Mutating an antibody Fv against a bacterial polymer-forming cytoskeletal protein

The target is a bacterial polymer-forming cytoskeletal protein: MAAPEDATESKIGKGSKISGKLNFRGPVKIEGEADGEISGEDVLIANGAVVSARISATRVTIAGVFSGEVTARERVELLATARAQCTISTPSLVLNEGATFDGDCRMPRSKIAA

The starting Fv, with each chain numbered sequentially: VH: QVQLQESGPGLVKPSETLSLTCTVSGFSVSNHALHWVRQAPGKGLEWLGVIDLSGSTHYNTPFTSRLTISVDTSKNQFSLKLSSVTAADTAVYYCARRRIMSLDHWGQGTLVTVSS VL: EIVLTQSPDFQSVTPKEKVTITCRASQSVFVGFHWYQQKPDQSPKLLIKHISTLESGIPSRFSGSGSGTDFTLTINSLEAEDAATYYCQQNGIYSWTFGQGTKLEIK

The two are predicted to dock like this:
């Protein structure tokens, strides 16, 4: 009996077009078009998706087309199918072979009070 | 039904400030990046600048010292001010909505003539 | 700044013909590449977004293609209502530019 983990995942399906300030409390998979601001924990921009947004999340995975800004507290990963033109702020960036990335990446310093 | 409508004076004297307002309906100015584009008579389209959802602005390089774009969320409007105008600023001015890297809805445009 | 140069500047065409308009960028352009149609005395209308995706409501006779620095708008069977000026447009993170325009007229 499989765990129902996919029952807690939010999805913006193919053919959907959503704009605005989007807040997700759990994992989100974007397969359609999204524009604006996205806040979440785990954000997956699927292959075939087109997203133009300011993203603030814990972890961001990109397999589709993305333009904008990404702030990820832990990690950004661009999969082989990713086409991204953006600025990234994250302590960890992974670029898989085949991904296209044009932009800047900043890796925040560890928070240490002196 | 998404609509954008430019308004403002059609005639502005040289050295003064050109001031336009874009009133929108069918969407909230707080949910989209908003652009200004102009077109001199008989000429092509020229991008002026954008204001994004956070209120940050980006201007085309020739206009950085003269252009101000602002938003009034309570009136569902955004505005353009262009200072120190000359005859070269005579154009039809368009406001437009950004959707996923493109301008999917445009206003009708308003002609502004800079003349003594 | 990325300069977009369209060709031709002007073309007189017969209905039902195939029309090709090209746009060349001074530097490589990513997916932020679009085509707009502007009919006389009207505002521009988005025609094709992200190189090749037709905007909703645009007839299938329109298509876009290209990559890198070379992009093409094709009208496979021109109709009289397609008489207009066509603009290519690119956007990076920080700048937006338009081509100078291609005017199509019907013979």
């Amino acid at each position: 009996m499989a765990a129902p983990e996919d029952a807690t995942e939010s999805k913006i399906g193919k053919g959907s077009k959503i704009s605005g300030k989007l807040n997700f409390r759990g994992p989100v998979k974007i397969e359609g078009e999204a524009d604006g601001e996205i806040s979440g924990e785990d954000v997956l921009i699927a292959n075939g998706a087109v997203v133009s947004a300011r993203i603030s999340a814990t972890r961001v995975t990109i397999a589709g087309v993305f333009s904008g800004e990404v702030t990820a507290r832990e990690r950004v990963e661009l999969l082989a199918t990713a086409r991204a033109q953006c600025t990234i702020s994250t302590p960890s960036l992974v670029l898989n072979e085949g991904a296209t990335f044009d932009g800047d990446c900043r890796m925040p310093r560890s928070k240490i009070a002196a | 039904q998404v609509q954008l409508q430019e308004s403002g004076p059609g005639l502005v004297k040289p050295s003064e400030t050109l001031s336009l307002t874009c009133t929108v309906s069918g969407f909230s100015v707080s949910n989209h990046a908003l652009h200004w584009v102009r077109q001199a008579p008989g000429k092509g389209l020229e991008w002026l600048g954008v204001i994004d959802l956070s209120g940050s602005t980006h201007y085309n390089t020739p206009f950085t010292s003269r252009l101000t774009i602002s938003v009034d969320t309570s009136k569902n409007q955004f505005s353009l001010k262009l200072s120190s105008v000359t005859a070269a600023d005579t154009a039809v001015y368009y406001c437009a909505r950004r959707r996923i890297m493109s301008l999917d809805h445009w206003g009708q445009g308003t002609l502004v003539t800079v003349s003594s | 700044e990325i300069v977009l140069t369209q060709s031709p500047d002007f073309q007189s065409v017969t209905p039902k013909e195939k029309v090709t308009i090209t746009c060349r960028a001074s530097q490589s352009v990513f997916v932020g590449f679009h085509w707009y149609q502007q009919k006389p005395d009207q505002s521009p209308k988005l025609l094709i977004k992200h190189i090749s995706t037709l905007e909703s409501g645009i007839p299938s006779r329109f298509s876009g293609s290209g990559s890198g620095t070379d992009f093409t708008l094709t009208i496979n069977s021109l109709e009289a209502e397609d008489a207009a000026t066509y603009y290519c447009q690119q956007n990076g993170i920080y700048s937006w530019t338009f081509g100078q325009g291609t005017k199509l007229e019907i013979k």

All the structures and binding outcomes here come from computation, and none has been measured.

1. The first mutant is heavy Arg99→Lys + light Ile93→Gly. In the starting design, the arginine lies against target Lys17 and the isoleucine against target Cys86. Predicted binding is far weaker than that of the start, which remains the working design. The mutant cannot be placed reliably on the target. Glycine may cost packing and loosen the light CDR3 loop, but either mutation could be responsible.

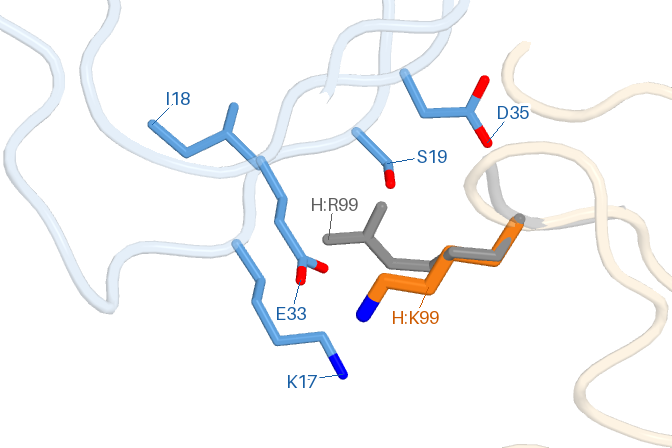
Heavy Arg99→Lys overlaid on the starting pose, with the old side chain gray, the new one orange, and target residues including Lys17, Ser19 and Asp35 blue. Here and below, any dashes link polar atoms that lie close in one sampled model; the discussion ignores those that don't recur across predictions.

2. Heavy Ser56→Asn changes a CDR2 residue with no lasting target contact. Built from the starting design, this mutant is predicted to be the stronger binder, and it becomes the working design. Asn56 only grazes target Arg54, but nearby heavy Ser54 gains a hydrogen bond to target Glu37, so the benefit may come from how the loop sits.

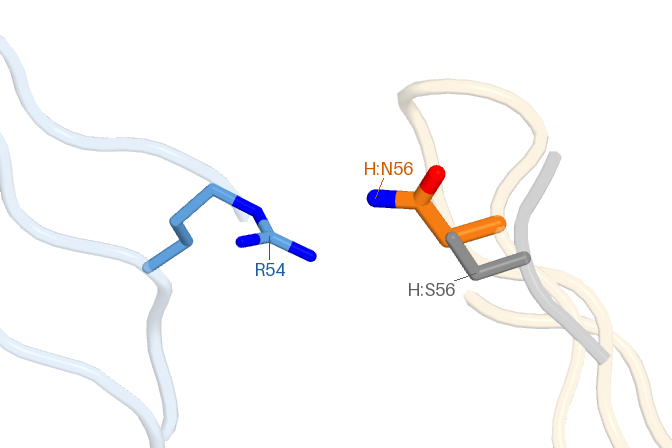
Heavy Ser56→Asn beside target Arg54.

3. Light Val31→Tyr replaces a CDR1 side chain that rests on target Val65. What it does is sharply reduce predicted binding, and it is dropped. No dependable bound arrangement emerges. Two valines make a compact nonpolar contact, which probably leaves too little room for a phenol ring.

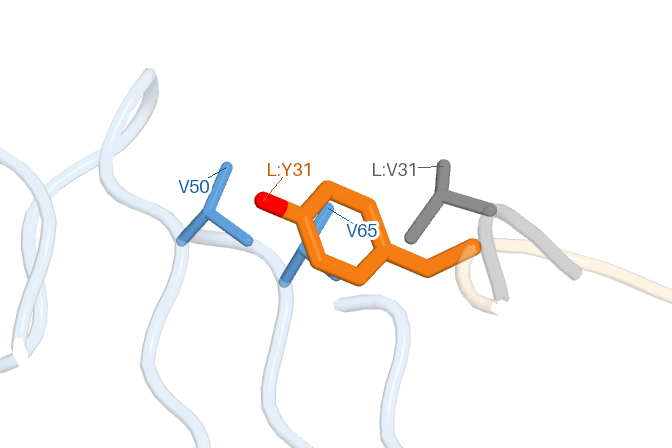
Light Val31→Tyr overlaid on the earlier pose, near target Val50 and Val65.

4. Heavy Leu53→Phe alters the CDR2 residue lying across target Gly20, Lys21, Gly36 and Glu37. In this mutant, the modelled association is far weaker than in the working design, so leucine stays. The phenylalanine keeps all those contacts except Gly20 and adds a backbone hydrogen bond to target Lys21, while heavy Arg99 gains a hydrogen bond to target Ser19. These contacts hardly explain so large a loss, though a rigid ring may fit over the glycines less well than leucine.

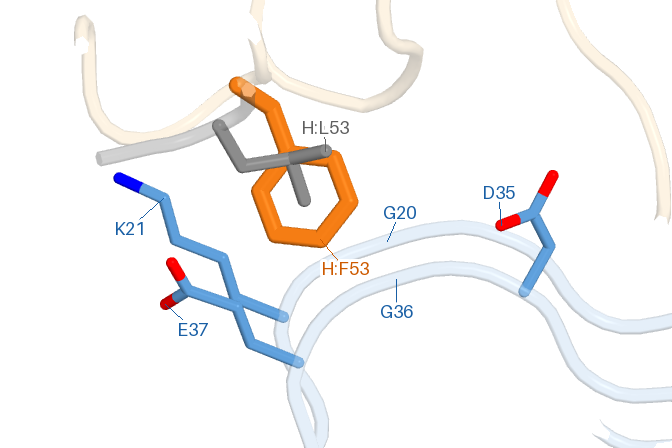
Heavy Leu53→Phe with target Gly20, Lys21, Gly36 and Glu37.

5. Heavy Ser30→Asn changes a CDR1 residue that just brushes target Lys21. Judged against the working design, the mutant's predicted hold is about the same, and serine is kept. The asparagine makes no persistent contact, which suggests that this peripheral position contributes little.

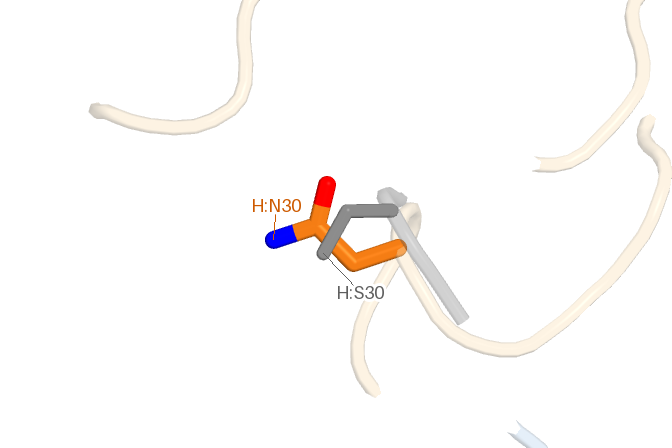
Heavy Ser30→Asn, with no target residue close enough to draw.

6. Light Phe30→Lys replaces a CDR1 ring that contacts target Arg83, Ala84, Gln85, Thr100 and Asp102. Binding is computed to be far weaker than that of the working design, and the mutation is discarded. The complex has no convincing geometry. Lysine presumably cannot replace the ring's broad packing surface, and its charge may be unwelcome near target Arg83.

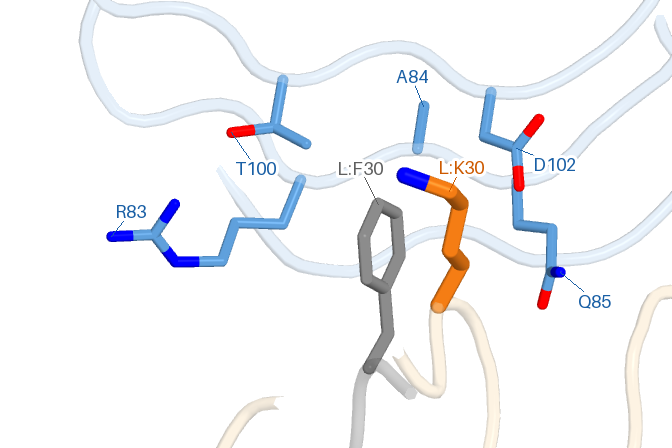
Light Phe30→Lys overlaid on the earlier pose, with target Arg83, Ala84, Gln85, Thr100 and Asp102.

7. Heavy Leu53→Arg + light Ile93→Leu changes both the leucine over target Gly20, Lys21, Gly36 and Glu37 and the isoleucine along target Gln85, Cys86 and Thr87. Made from the working design, this is by far the weaker predicted binder and is set aside. Its position on the target is uncertain. A long, charged arginine beside target Lys21 is a plausible cause, but the altered branching at light 93 could also matter.

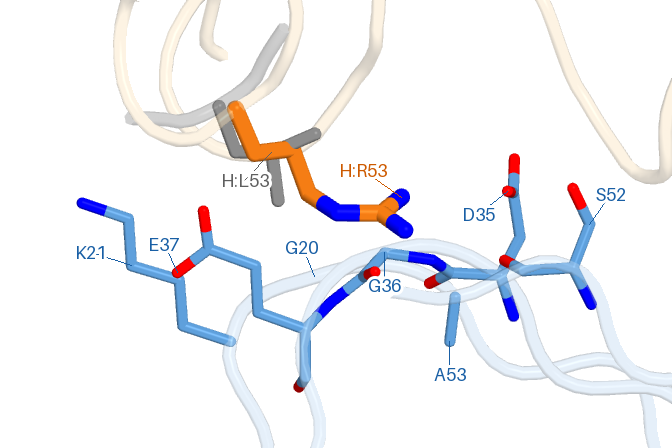
Heavy Leu53→Arg overlaid on the earlier pose, near target Gly20, Lys21, Gly36 and Glu37.

8. Light Tyr94→Phe removes the hydroxyl from a CDR3 residue that leans on target Thr87. The effect is a large drop in predicted binding, so tyrosine stays. Phenylalanine scarcely reaches Thr87. The hydroxyl may help position the ring on this polar surface, although the reduced contact alone says little about why the penalty is so steep.

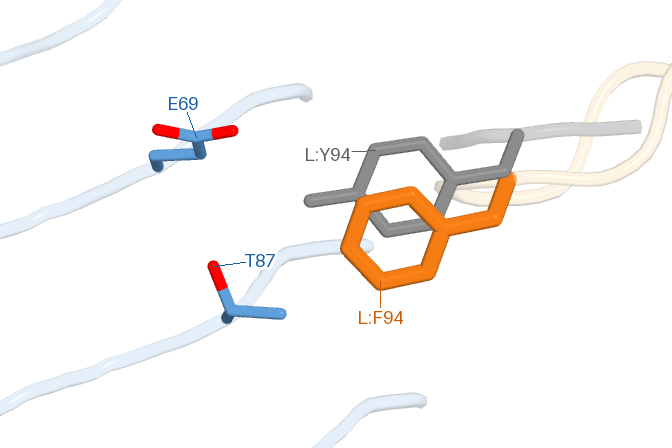
Light Tyr94→Phe with target Glu69 and Thr87.

9. Heavy Ser102→Ala + heavy Leu103→Phe changes two CDR3 residues, neither in regular contact with the target. In this mutant, the predicted association is stronger than in the working design, and both mutations are carried forward. Neither new residue engages the target. However, heavy Leu53 gains a backbone hydrogen bond to target Lys21, heavy Arg99 hydrogen-bonds to target Ser19, and light Tyr94 settles against target Glu69. The pair probably adjusts the loop base or the packing between the chains, and their separate contributions are unknown.

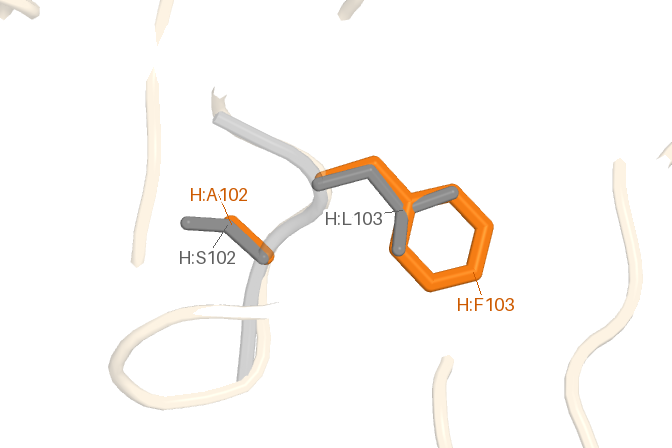
Heavy Ser102→Ala + heavy Leu103→Phe, with no target residue close enough to draw.

10. Light Phe30→Gln + light Tyr94→Asn exchanges two aromatics for amides. The phenylalanine covers target Arg83, Ala84 and Gln85, while the tyrosine now lies against target Glu69 and hydrogen-bonds to it. Compared with the working design, the modelled hold is looser, and both rings are retained. Light Gln30 contacts target Thr100 and Asp102 instead, and light Asn94 has no stable partner. Losing either ring's contacts could account for the decline.

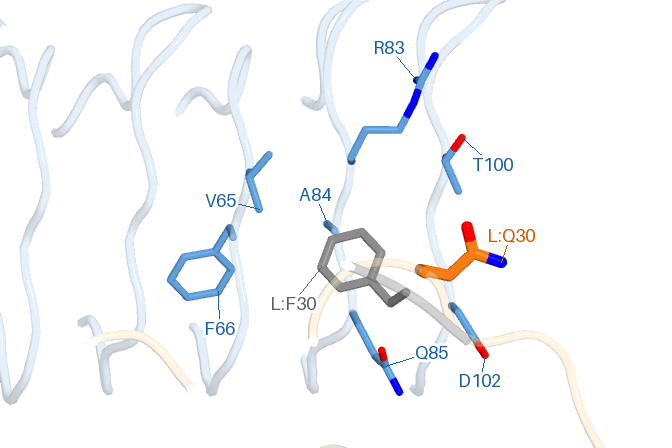
Light Phe30→Gln near target Arg83, Ala84, Gln85, Thr100 and Asp102.

11. Light Val31→Tyr is now made in the working design that carries the heavy CDR3 pair, where the valine still meets target Val65. Its predicted binding is far weaker than that design's, so valine stays. Again no reliable complex forms, suggesting that the heavy-chain changes have made no room for a ring here.

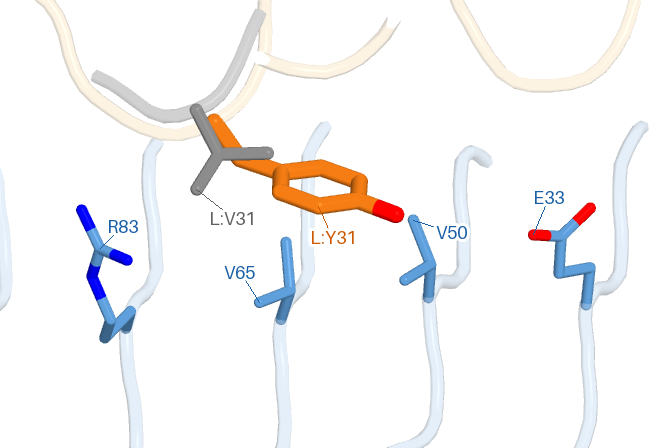
Light Val31→Tyr overlaid on the earlier pose, with target Glu33, Val50, Val65 and Arg83.

12. Heavy Arg99→Met replaces the CDR3 arginine that lies against target Lys17 and hydrogen-bonds to target Ser19. Derived from the working design, this mutant is expected to be the stronger binder and takes its place. Methionine packs against both target residues. Target Ser19 also gains a backbone hydrogen bond with heavy Asn31 and a hydrogen bond with heavy His32. The likely advantage is a long, flexible side chain that keeps the packing without putting a positive charge beside Lys17. The lysine tried earlier would have kept that charge.

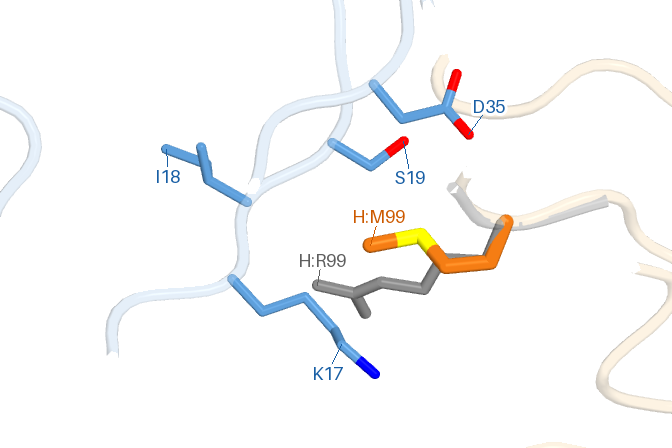
Heavy Arg99→Met with target Lys17, Ile18, Ser19 and Asp35.

13. Heavy Ser54→Lys changes a CDR2 residue that hydrogen-bonds to target Glu37 and Arg54, with a backbone bond to Glu37 as well. What this does is reduce predicted binding, so serine is kept. Lysine touches both residues but makes none of those bonds, and light Tyr94 loses its packing against target Glu69. Heavy Asp52 is no longer close to the like-charged target Glu37, but that relief apparently cannot pay for the lost interactions.

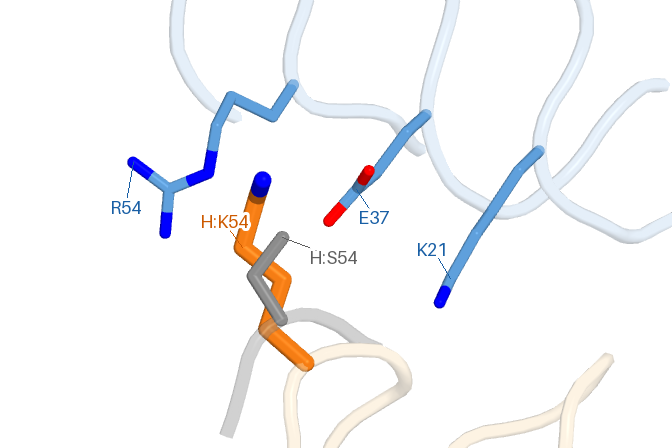
Heavy Ser54→Lys with target Lys21, Glu37 and Arg54.

14. Heavy Asn31→Pro alters a CDR1 residue that sits against target Gly20 and makes a backbone hydrogen bond to target Ser19. In this mutant, the computed association is far weaker than in the working design, which stands. Proline keeps the Gly20 contact, but the Ser19 bond disappears, as does the backbone bond between heavy Ser54 and target Glu37. Its constrained backbone probably reshapes CDR1 and disturbs the seating of neighbouring CDR2.

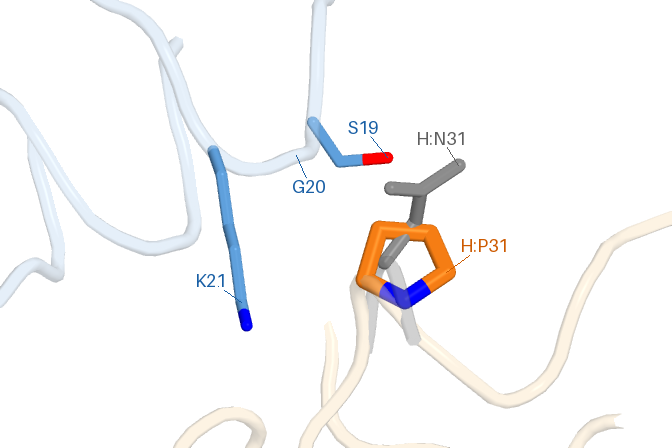
Heavy Asn31→Pro with target Ser19, Gly20 and Lys21.

15. Heavy Arg98→Thr replaces a CDR3 residue in only marginal contact with target Asp35. Judged against the working design, the predicted hold is looser, and arginine stays. Threonine makes similarly faint contact, so the contacts do not explain the result. Arginine may support the loop or attract the aspartate from a distance.

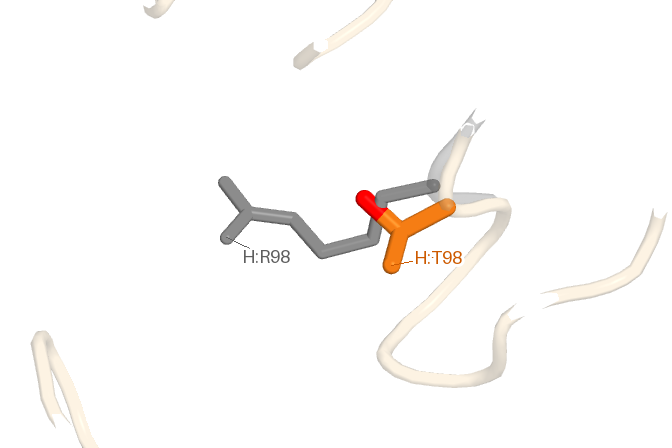
Heavy Arg98→Thr, with no target residue close enough to draw.

The best design overall is mutant 12, which carries heavy Ser56→Asn + heavy Arg99→Met + heavy Ser102→Ala + heavy Leu103→Phe and an unchanged light chain. It is predicted to bind far better than the start, with a confidently modelled interface.

Its sequence: VH: QVQLQESGPGLVKPSETLSLTCTVSGFSVSNHALHWVRQAPGKGLEWLGVIDLSGNTHYNTPFTSRLTISVDTSKNQFSLKLSSVTAADTAVYYCARRMIMAFDHWGQGTLVTVSS VL: EIVLTQSPDFQSVTPKEKVTITCRASQSVFVGFHWYQQKPDQSPKLLIKHISTLESGIPSRFSGSGSGTDFTLTINSLEAEDAATYYCQQNGIYSWTFGQGTKLEIK

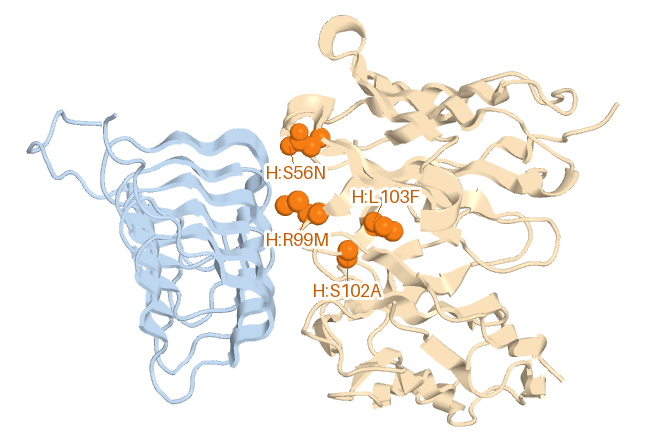
The whole final complex, with the target pale blue, the binder pale orange and the side chains that differ from the start as orange spheres.

The predictions favor a binder that lays uncharged side chains across the target's strands and secures them with hydrogen bonds. In heavy CDR3, that means methionine at 99 against target Lys17 and Ser19. Heavy Ile100 covers target Glu33, Ala34, Asp35 and Val50, and heavy Met101 meets target Ser67, though neither is varied here. In heavy CDR2, they favor leucine at 53 over target Gly20 and Gly36, and a small hydroxyl side chain at 54 bridging target Glu37 and Arg54, beside the salt bridge from heavy Asp52 to Arg54. Heavy Asn31 and His32 supply hydrogen bonds to target Ser19.

On the light chain, the predicted preferences are an aromatic ring at 30 over target Arg83 to Gln85, a compact nonpolar residue at 31 against target Val65, and tyrosine, with its hydroxyl, at 94 beside target Glu69. Light Ile93 lies along target Gln85 and Cys86, but no mutant tests it alone. Residues with little or no direct contact also count: the models favor heavy Asn56, heavy Arg98, and heavy Ala102 and Phe103 as a pair.

The predictions argue against larger rings at heavy 53 or light 31, positive charge at heavy 54, heavy 99 or light 30, each of which faces a basic target residue, and proline at heavy 31.